Side-chain changes in a minibinder against maize chalcone–flavanone isomerase

The target is chalcone–flavanone isomerase from Zea mays.

Target sequence: MACRRWWSTAVVFPPVARPPGSAGSHFLGGAGVRGVEIGGNFIKFTAIGVYLEDAAVPALAKKWGGKTADELASDAAFFRDVVTGDFEKFTRVTMILPLTGEQYAEKVTENCVAFWKAAGLYTDAEGVAVEKFREVFKPETFAPGRSILFTHSPAGVLTVAFSKDSSVPAAGGVAIENKRLCEAVLESIIGERGVSPAAKLSLAARVSELLAKETAAAADAPQAEPVSITA

Starting binder sequence: MSKIEKIKKIFKENKEEIKSYYVKDGGGKEEEFEKIYDTLVNTEDEEEFYKAFIKLFEKMGIYRNFKLPNDPKHRKIIEELLKFIQE

Co-folded model of the target and the binder:
Amino acid sequence: MACRRWWSTAVVFPPVARPPGSAGSHFLGGAGVRGVEIGGNFIKFTAIGVYLEDAAVPALAKKWGGKTADELASDAAFFRDVVTGDFEKFTRVTMILPLTGEQYAEKVTENCVAFWKAAGLYTDAEGVAVEKFREVFKPETFAPGRSILFTHSPAGVLTVAFSKDSSVPAAGGVAIENKRLCEAVLESIIGERGVSPAAKLSLAARVSELLAKETAAAADAPQAEPVSITA
Amino acid sequence: MSKIEKIKKIFKENKEEIKSYYVKDGGGKEEEFEKIYDTLVNTEDEEEFYKAFIKLFEKMGIYRNFKLPNDPKHRKIIEELLKFIQE
Repeated sequence: MACRRWWSTAVVFPPVARPPGSAGSHFLGGAGVRGVEIGGNFIKFTAIGVYLEDAAVPALAKKWGGKTADELASDAAFFRDVVTGDFEKFTRVTMILPLTGEQYAEKVTENCVAFWKAAGLYTDAEGVAVEKFREVFKPETFAPGRSILFTHSPAGVLTVAFSKDSSVPAAGGVAIENKRLCEAVLESIIGERGVSPAAKLSLAARVSELLAKETAAAADAPQAEPVSITA
Repeated sequence: MSKIEKIKKIFKENKEEIKSYYVKDGGGKEEEFEKIYDTLVNTEDEEEFYKAFIKLFEKMGIYRNFKLPNDPKHRKIIEELLKFIQE
């Protein structure tokens, strides 16, 4: 019988989440796996949920309203606007295969540091932030099912927390104040070289749907009638 | 049986085949394999178990080369381990 189904772990992302220490509700904007094709088998490493603050919908509607899922998915500017938007983002990375925190942090920081240096954007501030990021992950070992929780504030604060199950802690985490790192972590998932094409497609589809509903709701709103002044 | 106990059982039942893959294909040393293997099968600590698992898999499979073994016997063992690790 079918040996091709040698892994079938289902990771469930709730449709709404509240990041640690955040006052705001966040909706699931997109979800997908990170994996690689090996010998005709797709091997999954992590499952990733990308949540956006509710304010993201009206914020994105100005430029992206009316776009189809395919138009959003094919436009790098859309994903860049999500990463840099003036709203909070929350990323949950759940391990499917085990990984050490050191391995995870090395992979994330190696790529963004190389990019910043090549672009002339690397300063001492980036170096301090990267070292703090690596130190946060250094003692960690991620068994399957464990999660890394990233909160990305528009002010450029990256908060890192961990969960041993499907829950999200109400508080805690380590705050790292660096806009470039805060953006780079999310960019590594949904950016041009993002690790999860599935999450990008999912995000494009969900946001397209929500923007269409936002436009339809605005069209149904009572229009302000011209005011006639009669005495 | 727990996921960890299932994985330990596979390692115990297939020790020589896994060692052969670790050394011959992975370029690891036999002495190194023995130390990590002993930790993996004997530990009662989940974090220590997964650290040992990762160390073995760095030499044996997907973490290093993003490839499964060419030998059908080794491939079957690795696929079974990945199946249980995902449960």

All structures and binding effects described here come from computation rather than measurement.

The first mutant carries F66Y, in a binder loop where the phenylalanine rests against target V36, I38 and F45. The change seems to do nothing for predicted binding, and the starting design remains the running best. The tyrosine keeps those contacts and adds a hydrogen bond to target R34, but binder Y63 leaves target F45 and L97, so gains and losses may cancel.

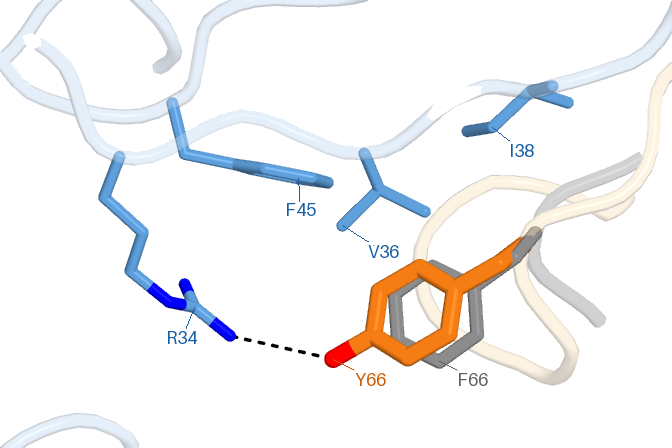
F66Y beside target R34, V36, I38 and F45, with the old side chain gray, the new one orange and target residues blue. These views use one predicted model apiece and draw its polar contacts as dashes; only those that persist from model to model count as bonds in the text.

I54F+Q86N alters binder I54, which lies against target P98, L99 and T100, and binder Q86, which touches target I96 and makes a backbone hydrogen bond with T9. The variant behaves in the model as a severely compromised binder and is dropped. The binder shifts: F54 trades target P98 for Q103, N86 meets target I43 and K44, and the salt bridge from binder E46 to target R146 breaks. The ring may be too bulky, though this pair cannot separate the two changes.

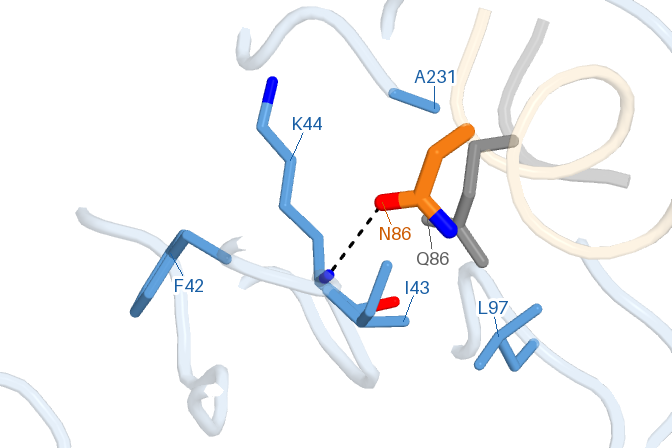
Q86N near target I43, K44 and L97, with the old binder laid onto the new pose.

E58S shortens a binder glutamate that hydrogen-bonds to target Q103. The interaction is predicted to keep the strength of the running best, and the change is not retained. Serine only grazes Q103, which suggests that the hydrogen bond is worth little.

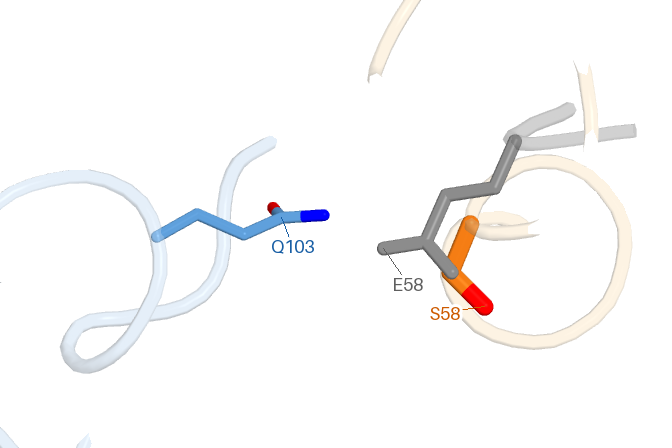
E58S beside target Q103.

E46D removes one methylene from the binder glutamate paired with target R146. The variant is predicted to perform worse than the running best and is set aside. The aspartate finds no lasting partner, and the binder moves on the target. Since the charge is unchanged, the likely problem is reach.

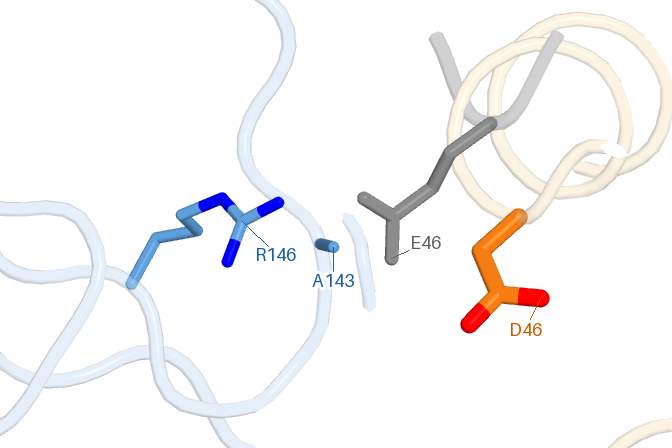
E46D with target A143 and R146.

Y50I replaces the binder tyrosine that lies across target P98, A143 and P144. The change seems to hurt predicted binding, so Y50 stays. The binder repositions, and the isoleucine touches target W7 and A143 but neither proline. Aromatic rings stack well on proline, and a smaller branched side chain probably cannot cover the same surface.

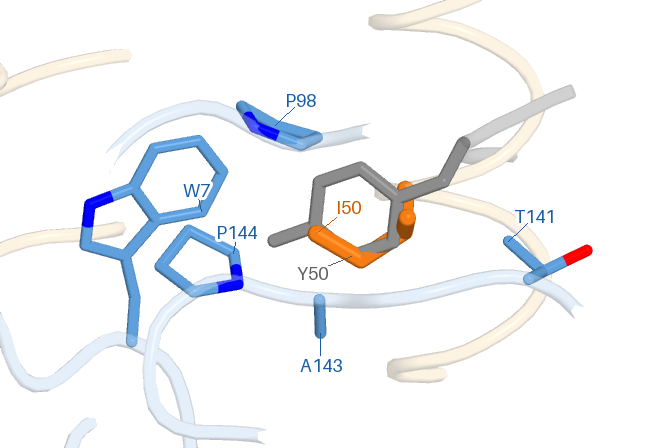
Y50I among target W7, P98, A143 and P144.

Y63V changes a binder loop tyrosine that contacts target F45 and L97 and hydrogen-bonds to the backbone of P98. The variant is modelled as equivalent to the running best, which stands. Valine only brushes target L97 and L99, while binder F66 reaches target K107 and binder Q86 bonds to target W7. These contacts may compensate, even for the accompanying loss of the salt bridge to target R146.

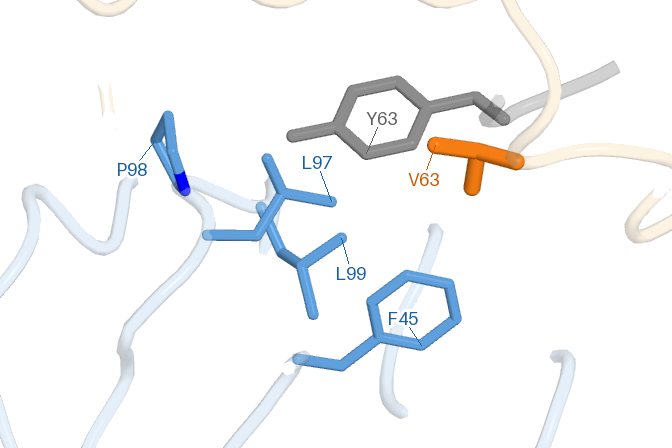
Y63V with target F45, L97, P98 and L99.

E47D+F66Y shortens binder E47, which scarcely reaches target T141, and again adds a hydroxyl to the ring resting on target V36, I38 and F45. The computed interaction gains strength, and this mutant becomes the running best. D47 settles against target T141 and joins binder E46 in pairing with target R146. Y66 keeps the ring's contacts, and binder R75 bonds to the backbone of target G39. Because F66Y alone is neutral, the gain plausibly comes from the better placed carboxylate, by itself or together with Y66.

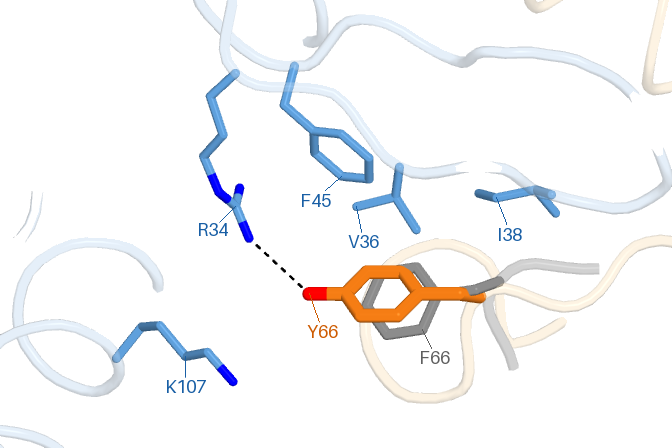
F66Y among target R34, V36, I38, F45 and K107.

L68M alters a binder loop leucine that now touches target I38. The variant is expected to perform on par with the running best and is not kept. Methionine also reaches target W6 and G39, but binder D47 and K51 lose their packing against target T141, so contact seems merely redistributed.

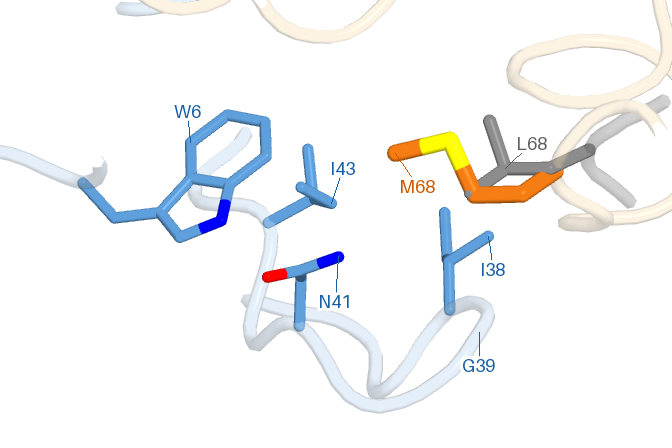
L68M near target W6, I38 and G39.

Y63I+I85H replaces binder Y63, now against target F45, P98 and L99, and binder I85, against target P98 and P144. The variant behaves in the model as a slightly compromised binder and is discarded. I63 makes only glancing contact and cannot supply the hydroxyl's bond to the target backbone, H85 sits on target L97 and P98, and binder E46 loses its salt bridge. Either the missing tyrosine or a polar histidine on a nonpolar patch could account for the small cost.

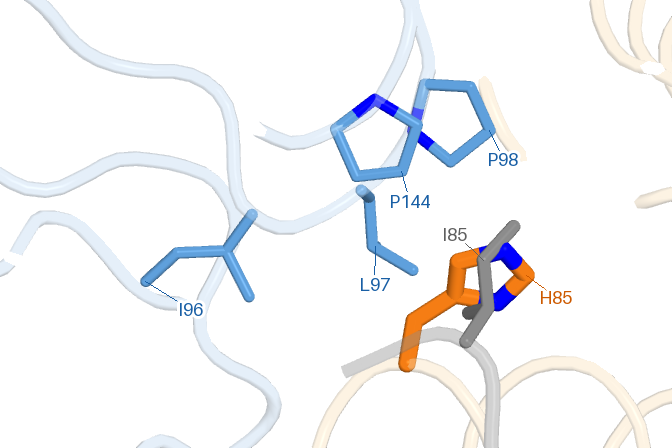
I85H with target I96, L97, P98 and P144.

I54L+Q86E moves the branch point of the binder residue on target P98, L99 and T100, and puts a charge on the one now touching target I43, K44 and I96. The predicted interaction loses strength against the running best, and neither change is kept. L54 gives up target T100, while E86 gives up target I43 but retains a hydrogen bond to the K44 backbone. Looser packing or the cost of partly burying a carboxylate could be responsible.

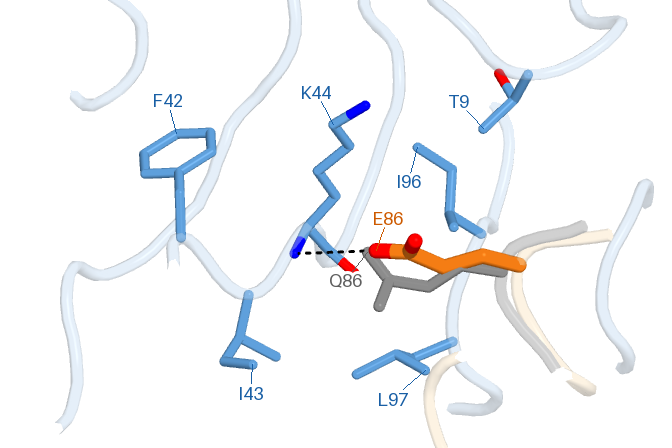
Q86E near target I43, K44 and I96.

L68A+Q86N trims binder L68, which touches target I38, and binder Q86, which touches target I43, K44 and I96. The variant is predicted to perform on par with the running best, which is unchanged. Alanine loses steady contact, whereas asparagine still meets target I43 and K44 and keeps the backbone hydrogen bond. Binder L68 thus appears dispensable, and the tolerance of N86 here casts suspicion on I54F in the earlier pair.

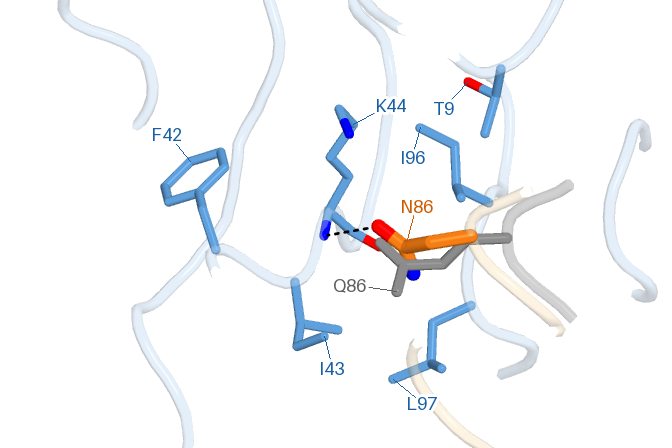
Q86N near target I43, K44 and I96.

I54W puts the largest side chain in place of the binder isoleucine on target P98, L99 and T100. The change seems to hurt predicted binding badly and is rejected. Like phenylalanine, tryptophan leaves target P98 for Q103, and the binder's hydrogen bonds to the backbone of target G39 and K44 disappear. An aromatic ring apparently cannot sit where isoleucine does, and the misfit may spread across the interface.

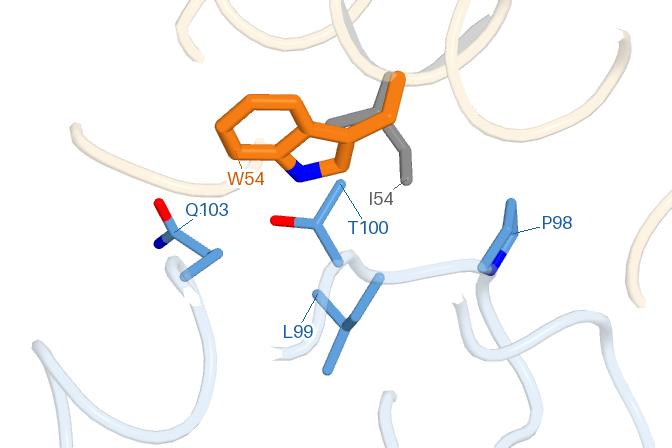
I54W with target P98, L99, T100 and Q103.

D47E+I54L restores glutamate in place of the binder aspartate that engages target T141 and R146, and again puts leucine at the site facing target P98, L99 and T100. The variant is modelled as equivalent to the running best and is not adopted. Leucine keeps the isoleucine's partners this time, and E47 pairs with target K164 instead. Leucine therefore seems acceptable, making Q86E the likelier cause of the loss in I54L+Q86E. The result also cautions that the advantage of D47 may depend on its surroundings.

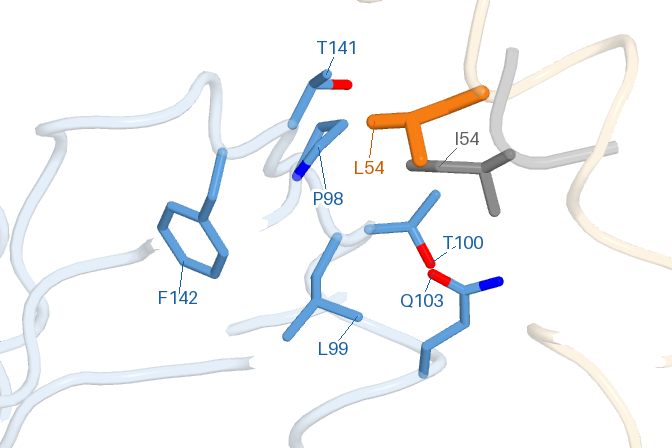
I54L among target P98, L99, T100, Q103 and T141.

F84I changes a residue in the binder's fourth helix that has no lasting contact with the target. The computed interaction gains strength, and F84I joins E47D+F66Y in the running best. Isoleucine does not engage the target either, so the contacts offer no explanation. An effect on how this helix packs within the binder is one possibility.

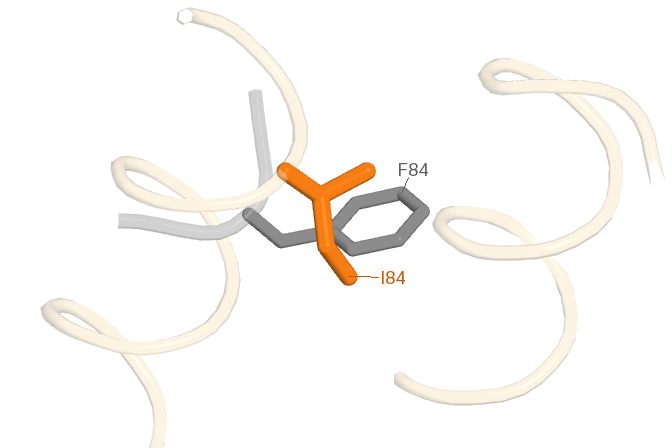
F84I, with no target residue close enough to be drawn.

E58N replaces a binder glutamate that now only skims target Q103. The variant is expected to perform on par with the running best, and E58 stays. Asparagine forms a hydrogen bond to Q103 without evident benefit, which agrees with the serine mutant in suggesting that this bond matters little.

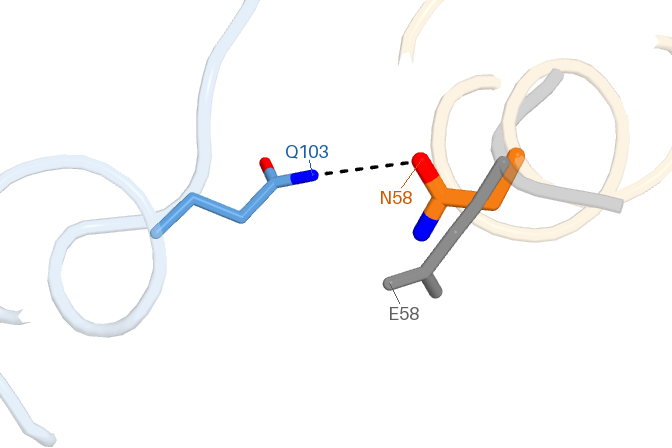
E58N beside target Q103.

F53I replaces a phenylalanine in the binder's third helix that leans on target P98. The change seems to help predicted binding and is carried forward. Isoleucine hardly reaches P98, while binder L82 gains contact with target L97 and binder Q86 loses its bond to the backbone of target K44. The smaller side chain may let its neighbors settle, but the contacts do not clearly explain the gain.

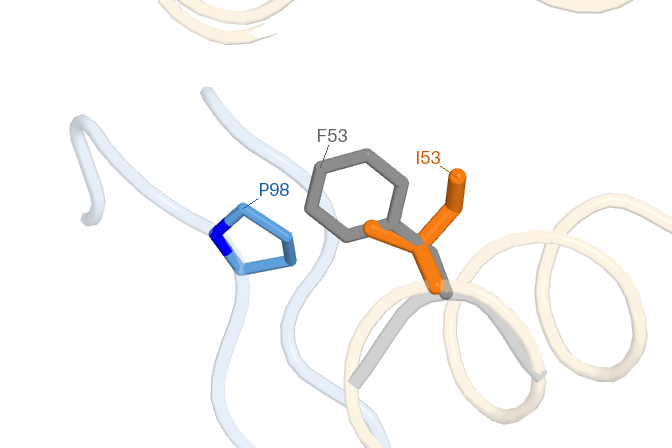
F53I beside target P98.

The best design overall is E47D+F53I+F66Y+F84I. It is predicted to bind far better than the starting design, and its interface is modelled with confidence.

Final binder sequence: MSKIEKIKKIFKENKEEIKSYYVKDGGGKEEEFEKIYDTLVNTEDEDEFYKAIIKLFEKMGIYRNYKLPNDPKHRKIIEELLKIIQE

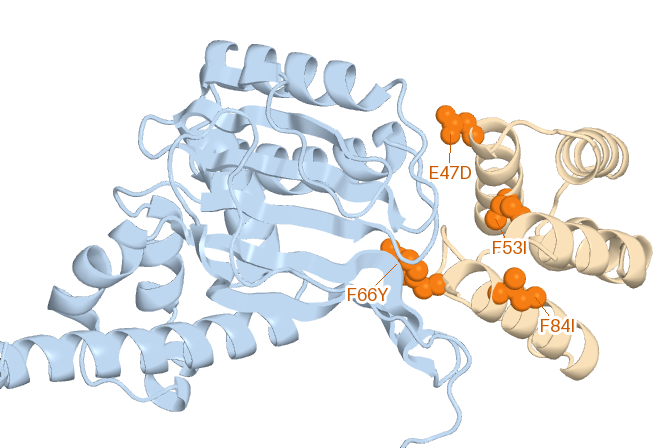
The whole final complex, with the target pale blue, the binder pale orange and the side chains that differ from the start as orange spheres.

The predictions favor a binder that surrounds the target's L97, P98 and L99 with well-fitted, largely nonpolar side chains. On the binder's third helix, this means an aromatic ring at 50, spanning target P98 and P144, and an aliphatic residue at 54, either isoleucine or probably leucine. Beside them, acidic residues meet target R146, with the longer glutamate favored at binder position 46 and, less certainly, aspartate at 47. Isoleucine is preferred to phenylalanine at binder positions 53 and 84, although it makes little or no direct contact.

In the binder loop, Y63 and Y66 cover the hydrophobic surface around target F45, while binder L82, I85 and Q86 close in on target L97. The predictions allow latitude at binder positions 58, 63 and 68, accept either phenylalanine or tyrosine at 66, and lean toward a neutral amide at 86. They argue most strongly against an aromatic residue at 54, plainly against shortening E46 or replacing the ring of Y50 with isoleucine, and tentatively against a negative charge at 86.